# Substitutions in a nanobody against a DksA C4-type domain-containing protein

## The starting design

The starting design is a 114-residue nanobody (VHH) modelled against a largely helical surface of a DksA C4-type domain-containing protein. All structures and binding outcomes here come from computation, and none has been measured.

Target sequence: MMSELEQLKEDICMKSFGRSRNLALAAGQCVKCGTYDLDFRDEPSQREYKLTVWCQSCQDDFFGLGSDGEIAWEEDED

Starting nanobody: QVQLQESGGGLVQAGGSLRLSCAASGSIFGFPLVGWYRQAPGKQREFVAISFFGHTDQAGSVKGRFTISRDNAKNTVYLQMNSLEPEDTAVYYCNVVRYDEEYWGQGTQVTVSA

In silico complex, binder last:
């Protein structure tokens, strides 16, 4: 039986992306964009895929990260 | 490692509003899963609201009244609470998840008087 949190994530993905998070995880697919290209920049990011079911690119876009994983530089030099 | 600093709780009259904040600091930036939970005296902790990346959901008891949001640039999570009722009185906890690790705030007391 799915936990309440897991069910909420499943419901969100179905509603927002039209895709089952559980099925995407089982298929090695990004639940957000649908890609099967699951290259992650490091081991922690790869492990986190089991939680998120998002590919690296979709996560980076959401957090405003570049392709190298660095946060957009914001300087406070005036 | 991540430290969570909650603020914005307090005493408010029924019908009033509060905005809770949960600022994350430390070496981790960005959290795929963030949420708010609450625990009233004599009750079990209950789900209030969740944000899975930018997609949100709320418990039925607070739907339409509470809104979870976040500011990724400030690594901060918010809970806007409107139309507060005495039954909303509880300690409110923020929760964030990154790299398969879960972090909780210390809790902030919200008290709604009739």
């Amino acid at each position: 039986m799915m936990s309440e949190l897991e069910q909420l994530k499943e419901d969100i993905c179905m509603k927002s992306f039209g895709r089952s998070r559980n099925l995407a995880l089982a298929a090695g697919q990004c639940v957000k964009c649908g890609t099967y290209d699951l290259d992650f920049r490091d081991e922690p990011s790869q492990r986190e895929y089991k939680l998120t079911v998002w590919c690296q690119s979709c996560q980076d876009d959401f957090f405003g990260l570049g392709s190298d994983g660095e946060i957009a530089w914001e300087e406070d030099e005036d | 490692q991540v430290q969570l600093q909650e603020s914005g709780g307090g005493l408010v009259q029924a019908g009033g509003s509060l905005r809770l904040s949960c600022a994350a600091s430390g070496s981790i930036f960005g959290f795929p899963l963030v949420g708010w939970y609450r625990q009233a005296p004599g009750k079990q902790r209950e789900f209030v609201a969740i944000s899975f990346f930018g997609h949100t959901d709320q418990a039925g008891s607070v739907k339409g009244r509470f809104t979870i949001s976040r500011d990724n640039a400030k690594n901060t999570v918010y809970l806007q609470m409107n139309s507060l009722e005495p039954e909303d009185t509880a300690v409110y906890y923020c929760n964030v998840v990154r790299y398969d690790e879960e972090y909780w705030g210390q809790g902030t007391q919200v008290t709604v008087s009739a």

Numbering runs sequentially along each chain and follows no antibody scheme.

In the nanobody's CDR1 loop, Pro32 rests against target Glu48, Thr52 and Phe63, and Leu33 against target Leu5. In CDR2, Phe52 meets target Lys9, Ile12 and Thr52, while Phe53 lies among target Thr52, Trp54, Gln59, Phe62 and Phe63. From CDR3, Val97 touches target Leu51, Arg98 forms a salt bridge with target Glu48, and Tyr99 sits against target Pro44.

Every substitution is in the nanobody. Each trial is made on, and compared with, the current lead, which is initially this design.

## Trial 1: F31E/D100H

What follows from putting glutamate in CDR1 and histidine in CDR3?

Result: The pair ranks worse and is dropped. Nanobody Phe31 only grazes target Phe63 beforehand, as Asp100 does target Glu48. The variant has no reliable pose, so its contacts cannot explain the decline, and neither substitution can be singled out.

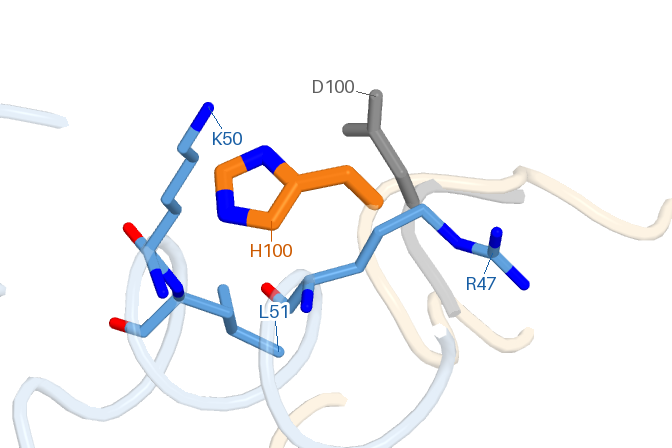
D100H near target Arg47, Lys50 and Leu51, with the old side chain gray, the new one orange and target residues blue. Each close-up shows one of several predicted models, with close polar atoms joined by dashes; some don't hold up in repeat predictions, and the text doesn't count them.

## Trial 2: F29W

Does a larger aromatic side chain at position 29 in CDR1 matter?

Result: The ranking is about the same, and the starting design stays. Nanobody Phe29 lies against target Ile71, whereas tryptophan hardly reaches it. That contact appears to contribute little.

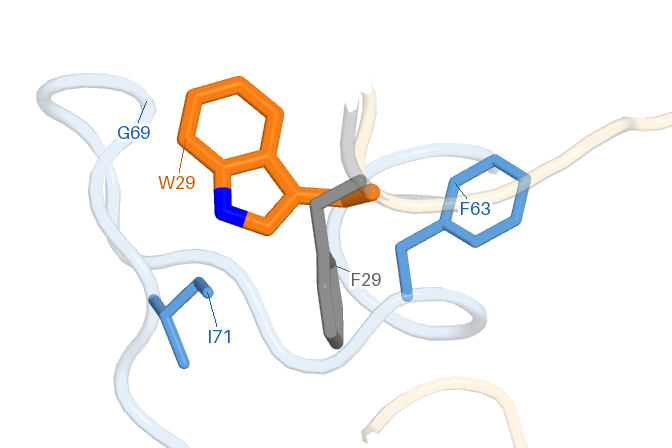
F29W with target Phe63, Gly69 and Ile71.

## Trial 3: F53L

How does leucine compare with phenylalanine at position 53 in CDR2?

Result: F53L is predicted to improve binding and becomes the current lead. Leucine keeps target Thr52 and Trp54, gives up Gln59, Phe62 and Phe63, and reaches Phe17. Nearby, nanobody Pro32 and Leu33 gain target Leu51, and Phe52 trades target Thr52 for Arg21. A smaller, branched hydrophobic side chain may let the neighbouring loops settle more comfortably, even though some contacts disappear.

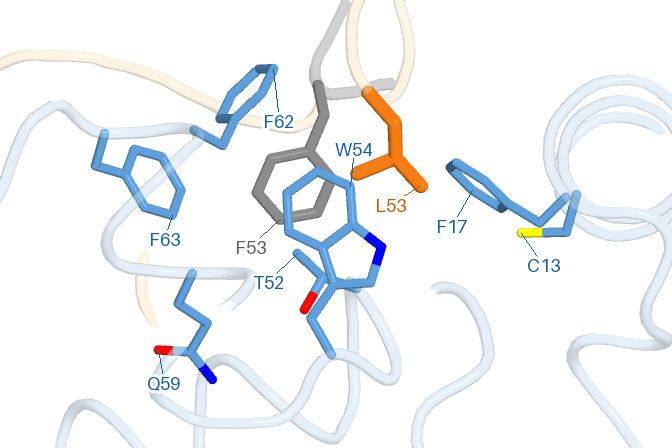
F53L among target residues including Phe17, Thr52, Trp54, Phe62 and Phe63.

## Trial 4: L33A

What happens when position 33 in CDR1 shrinks to alanine?

Result: Predicted binding is essentially unchanged, and the substitution is not kept. Alanine still touches target Leu51, as leucine does, with some reshuffling of contacts around target Glu4, Leu5 and Leu8. Leucine's extra bulk seems dispensable.

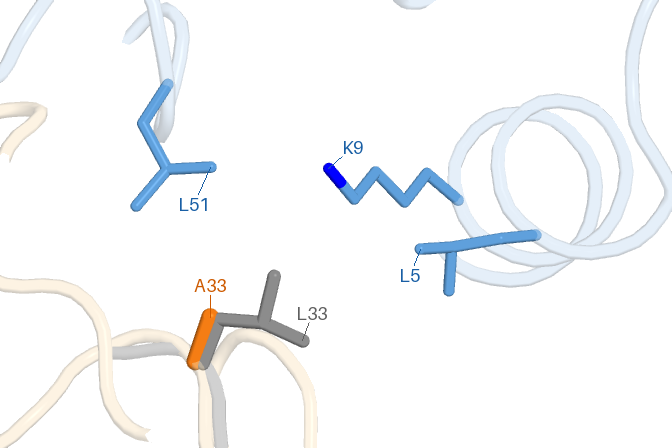
L33A beside target Leu5, Lys9 and Leu51.

## Trial 5: L33E/H55A

How does the nanobody fare with an acid at position 33 and alanine at position 55 in CDR2?

Result: The modelled interaction gets stronger, and both substitutions enter the current lead. Nanobody Glu33 preserves the contact with target Leu51 and adds a salt bridge to Lys9. Glutamate suits such a spot because its methylene groups can lie against a hydrophobic residue while its tip pairs with a positive charge. Ala55 keeps target Ile12 but loses histidine's hydrogen bond to Ser16. The salt bridge is a plausible source of the gain, although neither substitution is tested alone.

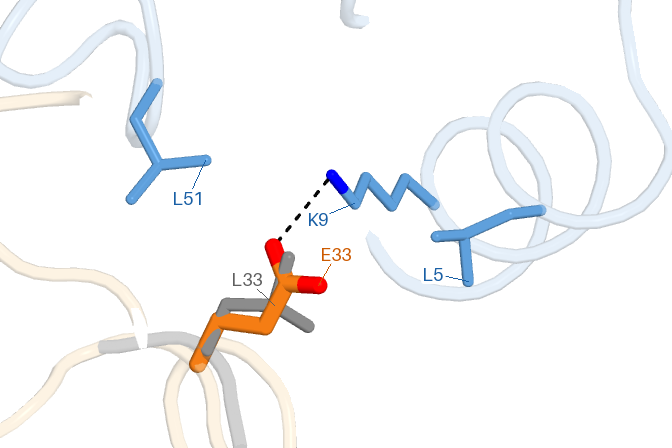
L33E with target Leu5, Lys9 and Leu51.

## Trial 6: F52L/L53W

What if CDR2 becomes smaller at position 52 and larger at position 53?

Result: The design ranks far worse and is discarded. In the current lead, nanobody Phe52 touches target Lys9, Ile12, Arg21 and Leu51, while Leu53 touches target Phe17, Thr52 and Trp54. The variant cannot be placed with confidence, and this trial cannot separate the two effects.

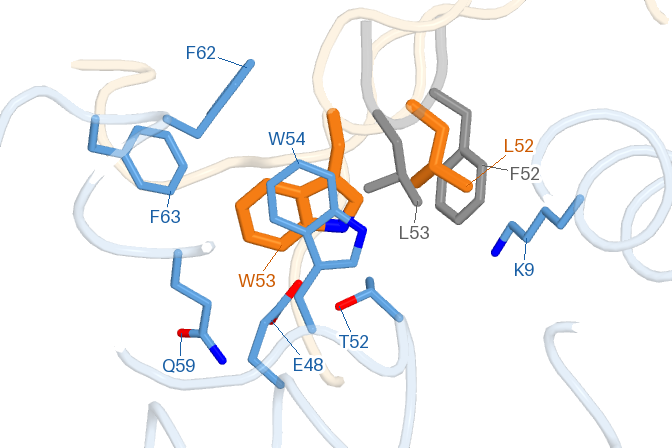
F52L/L53W with surrounding target residues including Lys9, Thr52, Trp54 and Phe62.

## Trial 7: P32H

What does histidine do in place of the CDR1 proline?

Result: By the model, this variant is far less likely to bind, and proline stays. Histidine keeps target Leu51 and Thr52 and hydrogen-bonds to Glu48, but loses Phe63. Nanobody Phe52 and Val97 also leave target Leu51, and the salt bridge from Arg98 breaks. Proline is compact and restricts the backbone, so replacing it may disturb how the loops fit together, at a cost the new hydrogen bond does not repay.

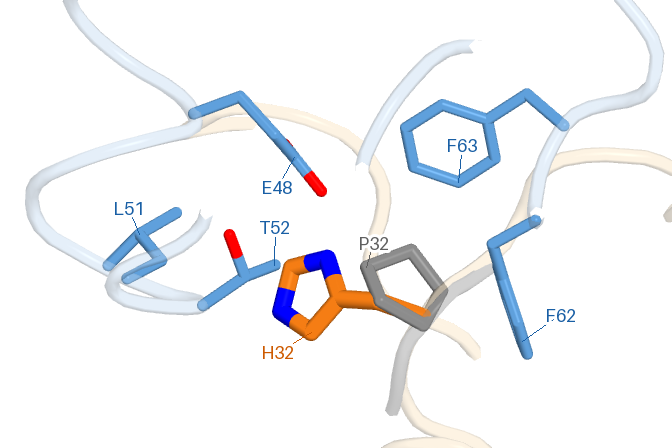
P32H among target Glu48, Leu51, Thr52, Phe62 and Phe63.

## Trial 8: F52L

What is the effect of leucine at position 52 on its own?

Result: F52L is predicted to impair binding severely and is rejected. Leucine holds on to target Lys9 but loses Ile12, Arg21 and Leu51. Nanobody Leu53 also moves from target Phe17 toward Phe62 and Phe63. A broad, flat ring can cover both hydrophobic side chains and the carbon stretches of lysine and arginine, which leucine seems too small to span. This substitution could be enough to explain trial 6.

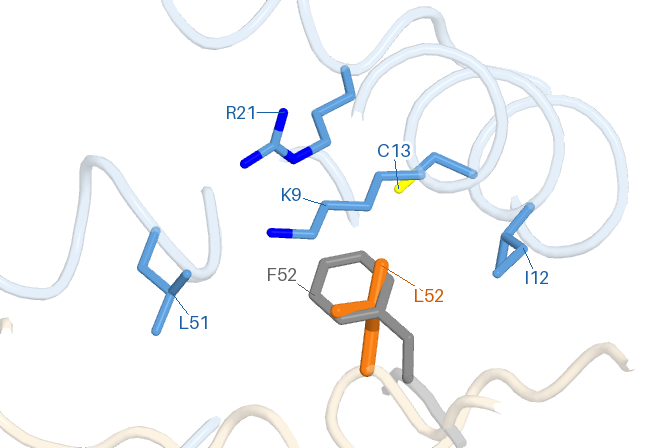
F52L with target Lys9, Ile12, Cys13, Arg21 and Leu51.

## Trial 9: P32I

How does a branched hydrophobic residue do at position 32?

Result: It ranks worse, so the current lead stands. Isoleucine retains proline's contacts with target Leu51, Thr52 and Phe63 and adds Phe62. The contacts do not explain the decline. As with histidine, losing proline's shape or backbone restraint may be responsible.

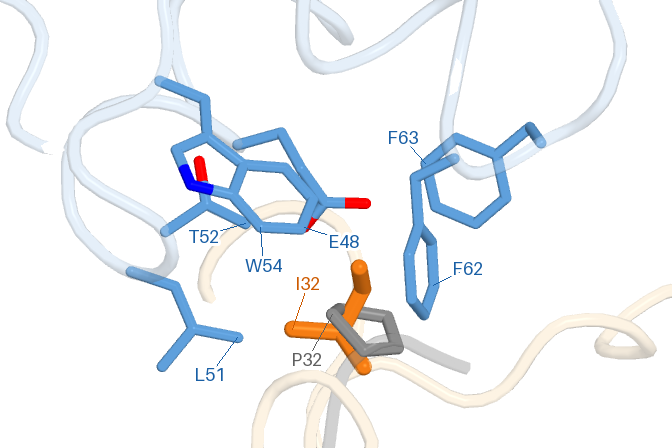
P32I with nearby target residues including Leu51, Thr52, Phe62 and Phe63.

## Trial 10: G54R

What comes of replacing glycine with arginine at position 54 in CDR2?

Result: The modelled interaction gets weaker, and glycine is retained. Nanobody Gly54 has no consistent contact with the target. Arginine reaches target Phe62, but nanobody Phe52 loses target Arg21. Glycine permits backbone angles that other residues resist, so it may help position the neighbouring side chains.

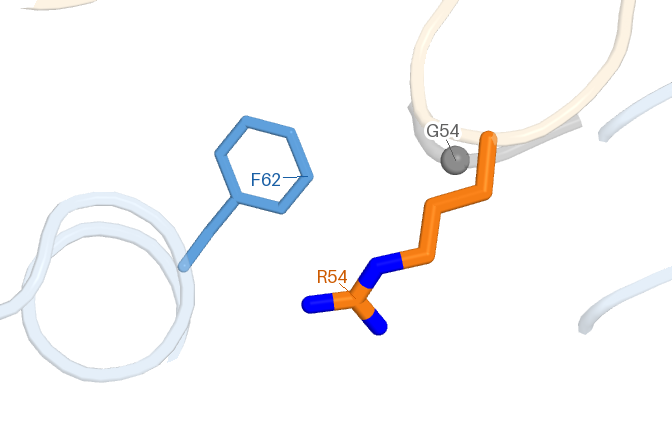
G54R beside target Phe62.

## Trial 11: F31V/F52Q

What if two phenylalanines give way to valine in CDR1 and glutamine in CDR2?

Result: Predicted binding is far weaker, and neither substitution is kept. Nanobody Phe31 only brushes target Phe62 and Phe63 in the current lead, whereas Phe52 spans target Lys9, Ile12, Arg21 and Leu51. No dependable pose emerges. Trial 8 makes the loss of Phe52 the likelier cause, though F31V may contribute.

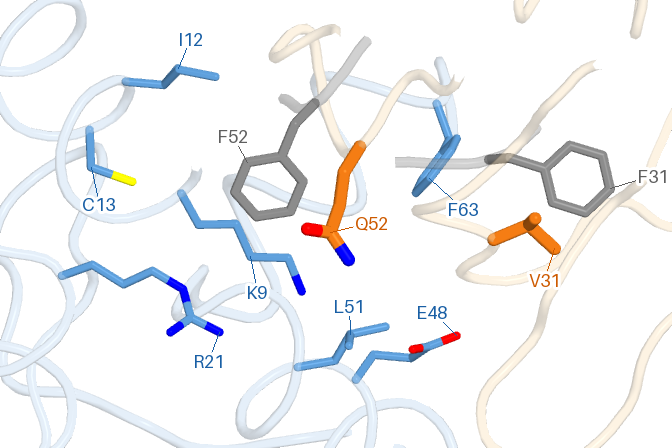
F31V/F52Q with target residues including Lys9, Ile12, Arg21, Leu51 and Phe63.

## Trial 12: P32F/F52W

How does the interface respond to larger aromatic residues at positions 32 and 52?

Result: The pair ranks far worse and is set aside. Nanobody Phe32 spreads across target Glu48, Thr52, Trp54, Gln59, Phe62 and Phe63. Trp52 keeps target Lys9, Ile12 and Arg21 and adds Cys13 and Thr52. Both lose target Leu51, as does nanobody Val97, and the Arg98 salt bridge goes too. The added bulk may hold the loops off Leu51, but the share of each substitution is unknown.

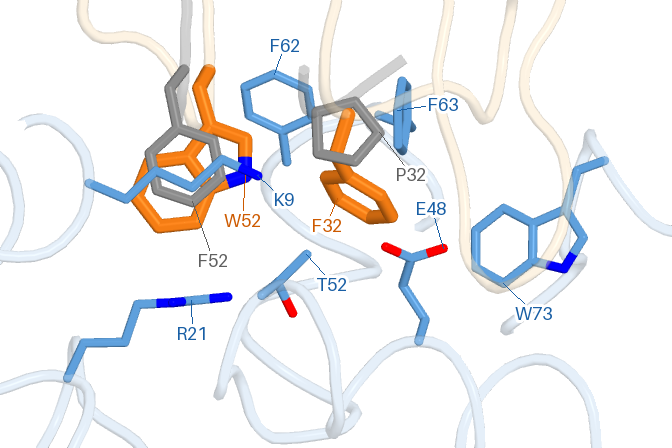
P32F/F52W with target residues including Lys9, Arg21, Glu48, Thr52 and Phe63.

## Trial 13: D100G

What does removing the side chain at position 100 in CDR3 do?

Result: The design is more likely to bind, by the model, and becomes the current lead. Nanobody Asp100 lies against target Arg47 without forming a salt bridge, while glycine only skims Arg47 and Glu48. Nanobody Tyr99 now rests against target Glu48 and Phe63, and Pro32 gains target Phe62. Glycine's flexibility, or the removal of an acid near target Glu48, may let CDR3 settle. The gain comes despite losing the salt bridge between nanobody Arg98 and target Glu48.

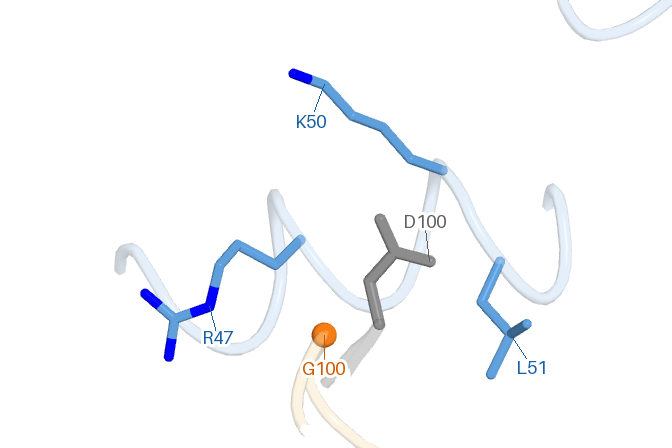
D100G near target Arg47, Lys50 and Leu51.

## Trial 14: L53F/R98Y

What happens when phenylalanine returns to position 53 alongside tyrosine at position 98 in CDR3?

Result: Together they are predicted to impair binding greatly, so the current lead is unchanged. Nanobody Phe53 trades target Phe17 for Phe62, and Tyr98 touches target Phe63 just as arginine does. CDR3 gains polar bonds to target Arg47 and Glu48, but nanobody Glu33 and Phe52 lose target Leu51, and Phe52 also loses Arg21. This fits the preference for leucine in trial 3, although R98Y may share the cost.

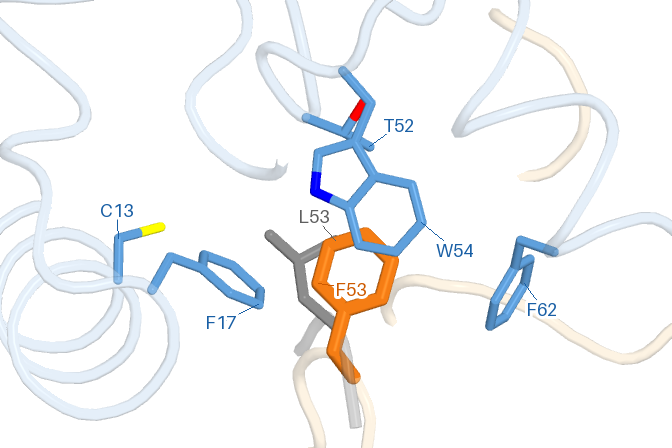
L53F with target Cys13, Phe17, Thr52, Trp54 and Phe62.

## Trial 15: Q58E

Does a negative charge at position 58 in CDR2 make a difference?

Result: The ranking holds roughly level, and glutamine stays. Both side chains make only glancing contact with target Leu8, and the new charge finds no partner on the target.

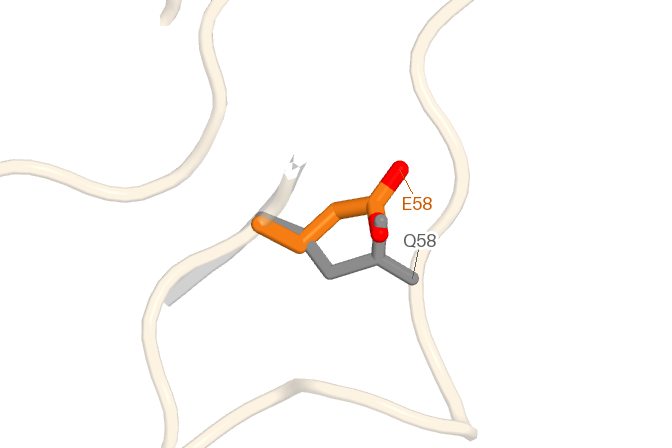
Q58E, with no target residue close enough to be drawn.

## Trial 16: G30L

What does a hydrophobic side chain do at position 30 in CDR1?

Result: The modelled interaction is about as strong as before, and G30L is not adopted. Leucine lies against target Phe62 and Phe63, which glycine scarcely reaches, and nanobody Glu101 gains a salt bridge to target Arg47. These contacts do not explain why the ranking stays flat.

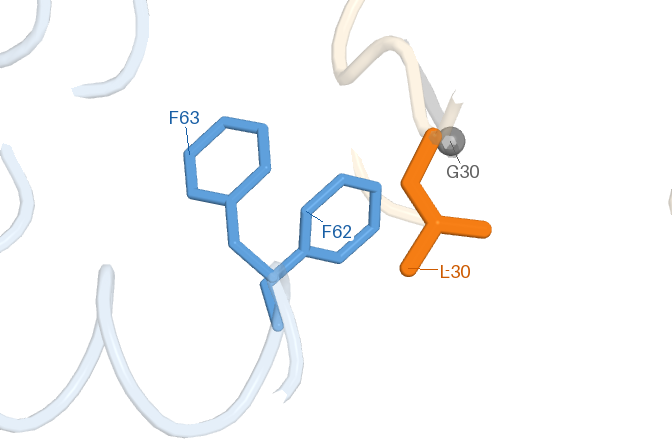
G30L beside target Phe62 and Phe63.

## Trial 17: F52V/L53M

How do valine and methionine fare at positions 52 and 53?

Result: The model finds this pair far less likely to bind, and it is dropped. Nanobody Val52 is barely within reach of target Lys9 and Ile12 and loses Arg21 and Leu51. Met53 keeps target Thr52 and Trp54 but exchanges Phe17 for Phe62 and Phe63. The pattern resembles trial 8 and suggests an underfilled site at position 52, though methionine's own effect is unresolved.

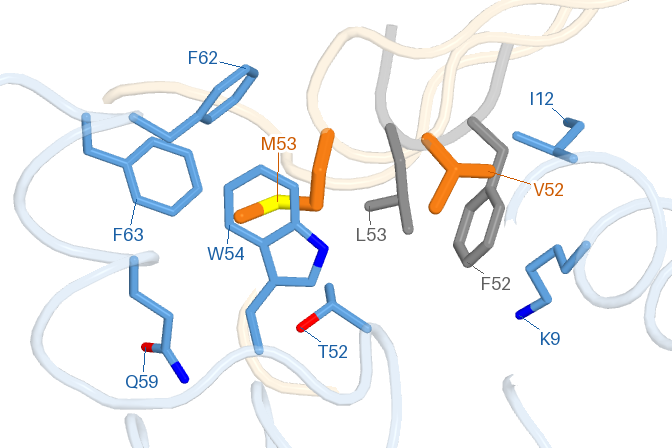
F52V/L53M among target residues including Lys9, Ile12, Thr52, Trp54 and Phe62.

## Trial 18: F52G/Y99R

What follows from glycine at position 52 and arginine at position 99 in CDR3?

Result: The variant ranks far worse and is not carried forward. The nanobody shifts on the target, with Gly52 left only grazing target Ile12. Arg99 keeps tyrosine's contact with target Phe63 and its backbone hydrogen bond to Glu48, and adds a hydrogen bond to the backbone of Gly69. It loses target Pro44 and the backbone bond to Arg47. Removing the ring at position 52 probably contributes, but Y99R is never tested alone.

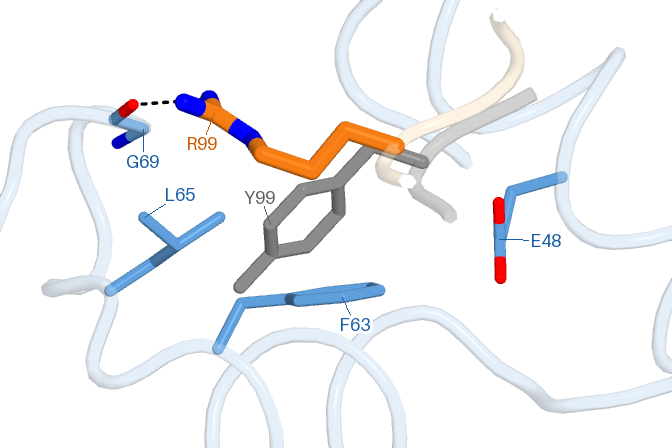
Y99R with target Glu48, Phe63, Leu65 and Gly69, with the old binder laid onto the new pose.

## Trial 19: Y99F

Does the hydroxyl group of nanobody Tyr99 matter?

Result: Predicted binding stays about the same, and tyrosine remains. Phenylalanine makes the same contacts with target Pro44, Glu48 and Phe63, and the same backbone hydrogen bonds to Arg47 and Glu48. The hydroxyl appears unnecessary.

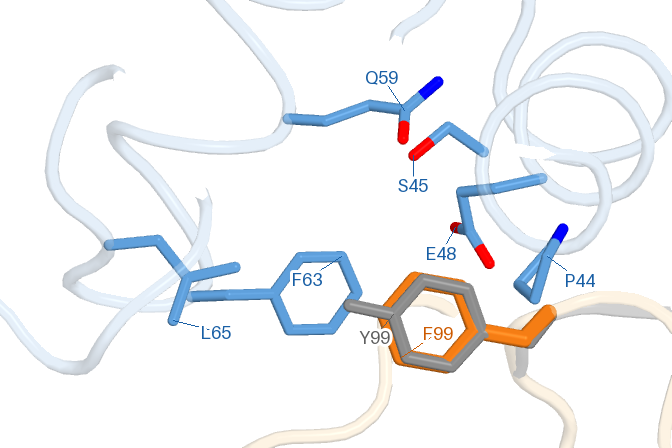
Y99F with target residues including Pro44, Glu48 and Phe63.

## The final design

The best design is the one from trial 13, carrying L33E/F53L/H55A/D100G. It ranks far better than the starting nanobody, and its interface is predicted with confidence.

Final nanobody: QVQLQESGGGLVQAGGSLRLSCAASGSIFGFPEVGWYRQAPGKQREFVAISFLGATDQAGSVKGRFTISRDNAKNTVYLQMNSLEPEDTAVYYCNVVRYGEEYWGQGTQVTVSA

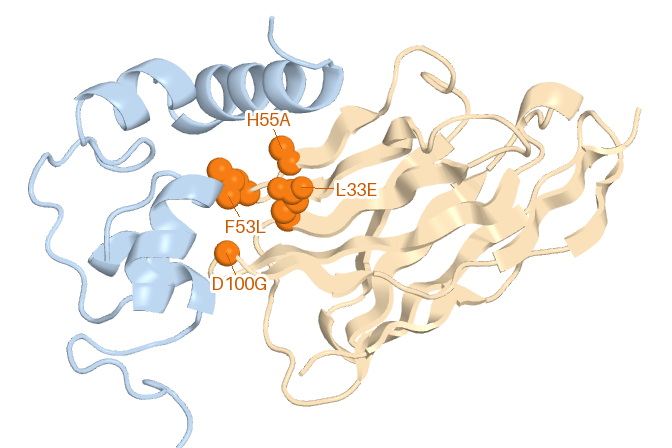
The whole final complex, with the target pale blue, the nanobody pale orange and side chains that differ from the start as orange spheres.

## What this target wants from a binder

The predictions favor a closely fitted, mostly hydrophobic centre. Nanobody position 52 does best as phenylalanine, spanning target Lys9, Ile12, Arg21 and Leu51. Every variant that replaces it ranks far worse, though only leucine is tested alone. Position 53 prefers leucine to phenylalanine against target Phe17, Thr52 and Trp54. Position 32 favors proline against target Thr52, Phe62 and Phe63.

Around that centre, the model favors glutamate at position 33, paired with target Lys9, in combination with alanine at position 55. It prefers glycine to arginine at position 54 and to aspartate at position 100. Tyrosine or phenylalanine serves at position 99, where the ring meets target Pro44, Glu48 and Phe63 and the backbone bonds to Arg47 and Glu48. The substitutions tried at positions 29, 30 and 58 make little difference.

The predictions argue against shrinking nanobody Phe52, enlarging Pro32, or pulling the loops away from target Leu51, a contact that several of the poorest variants lose. Extra contacts elsewhere do not make up for those changes in the modelled interaction.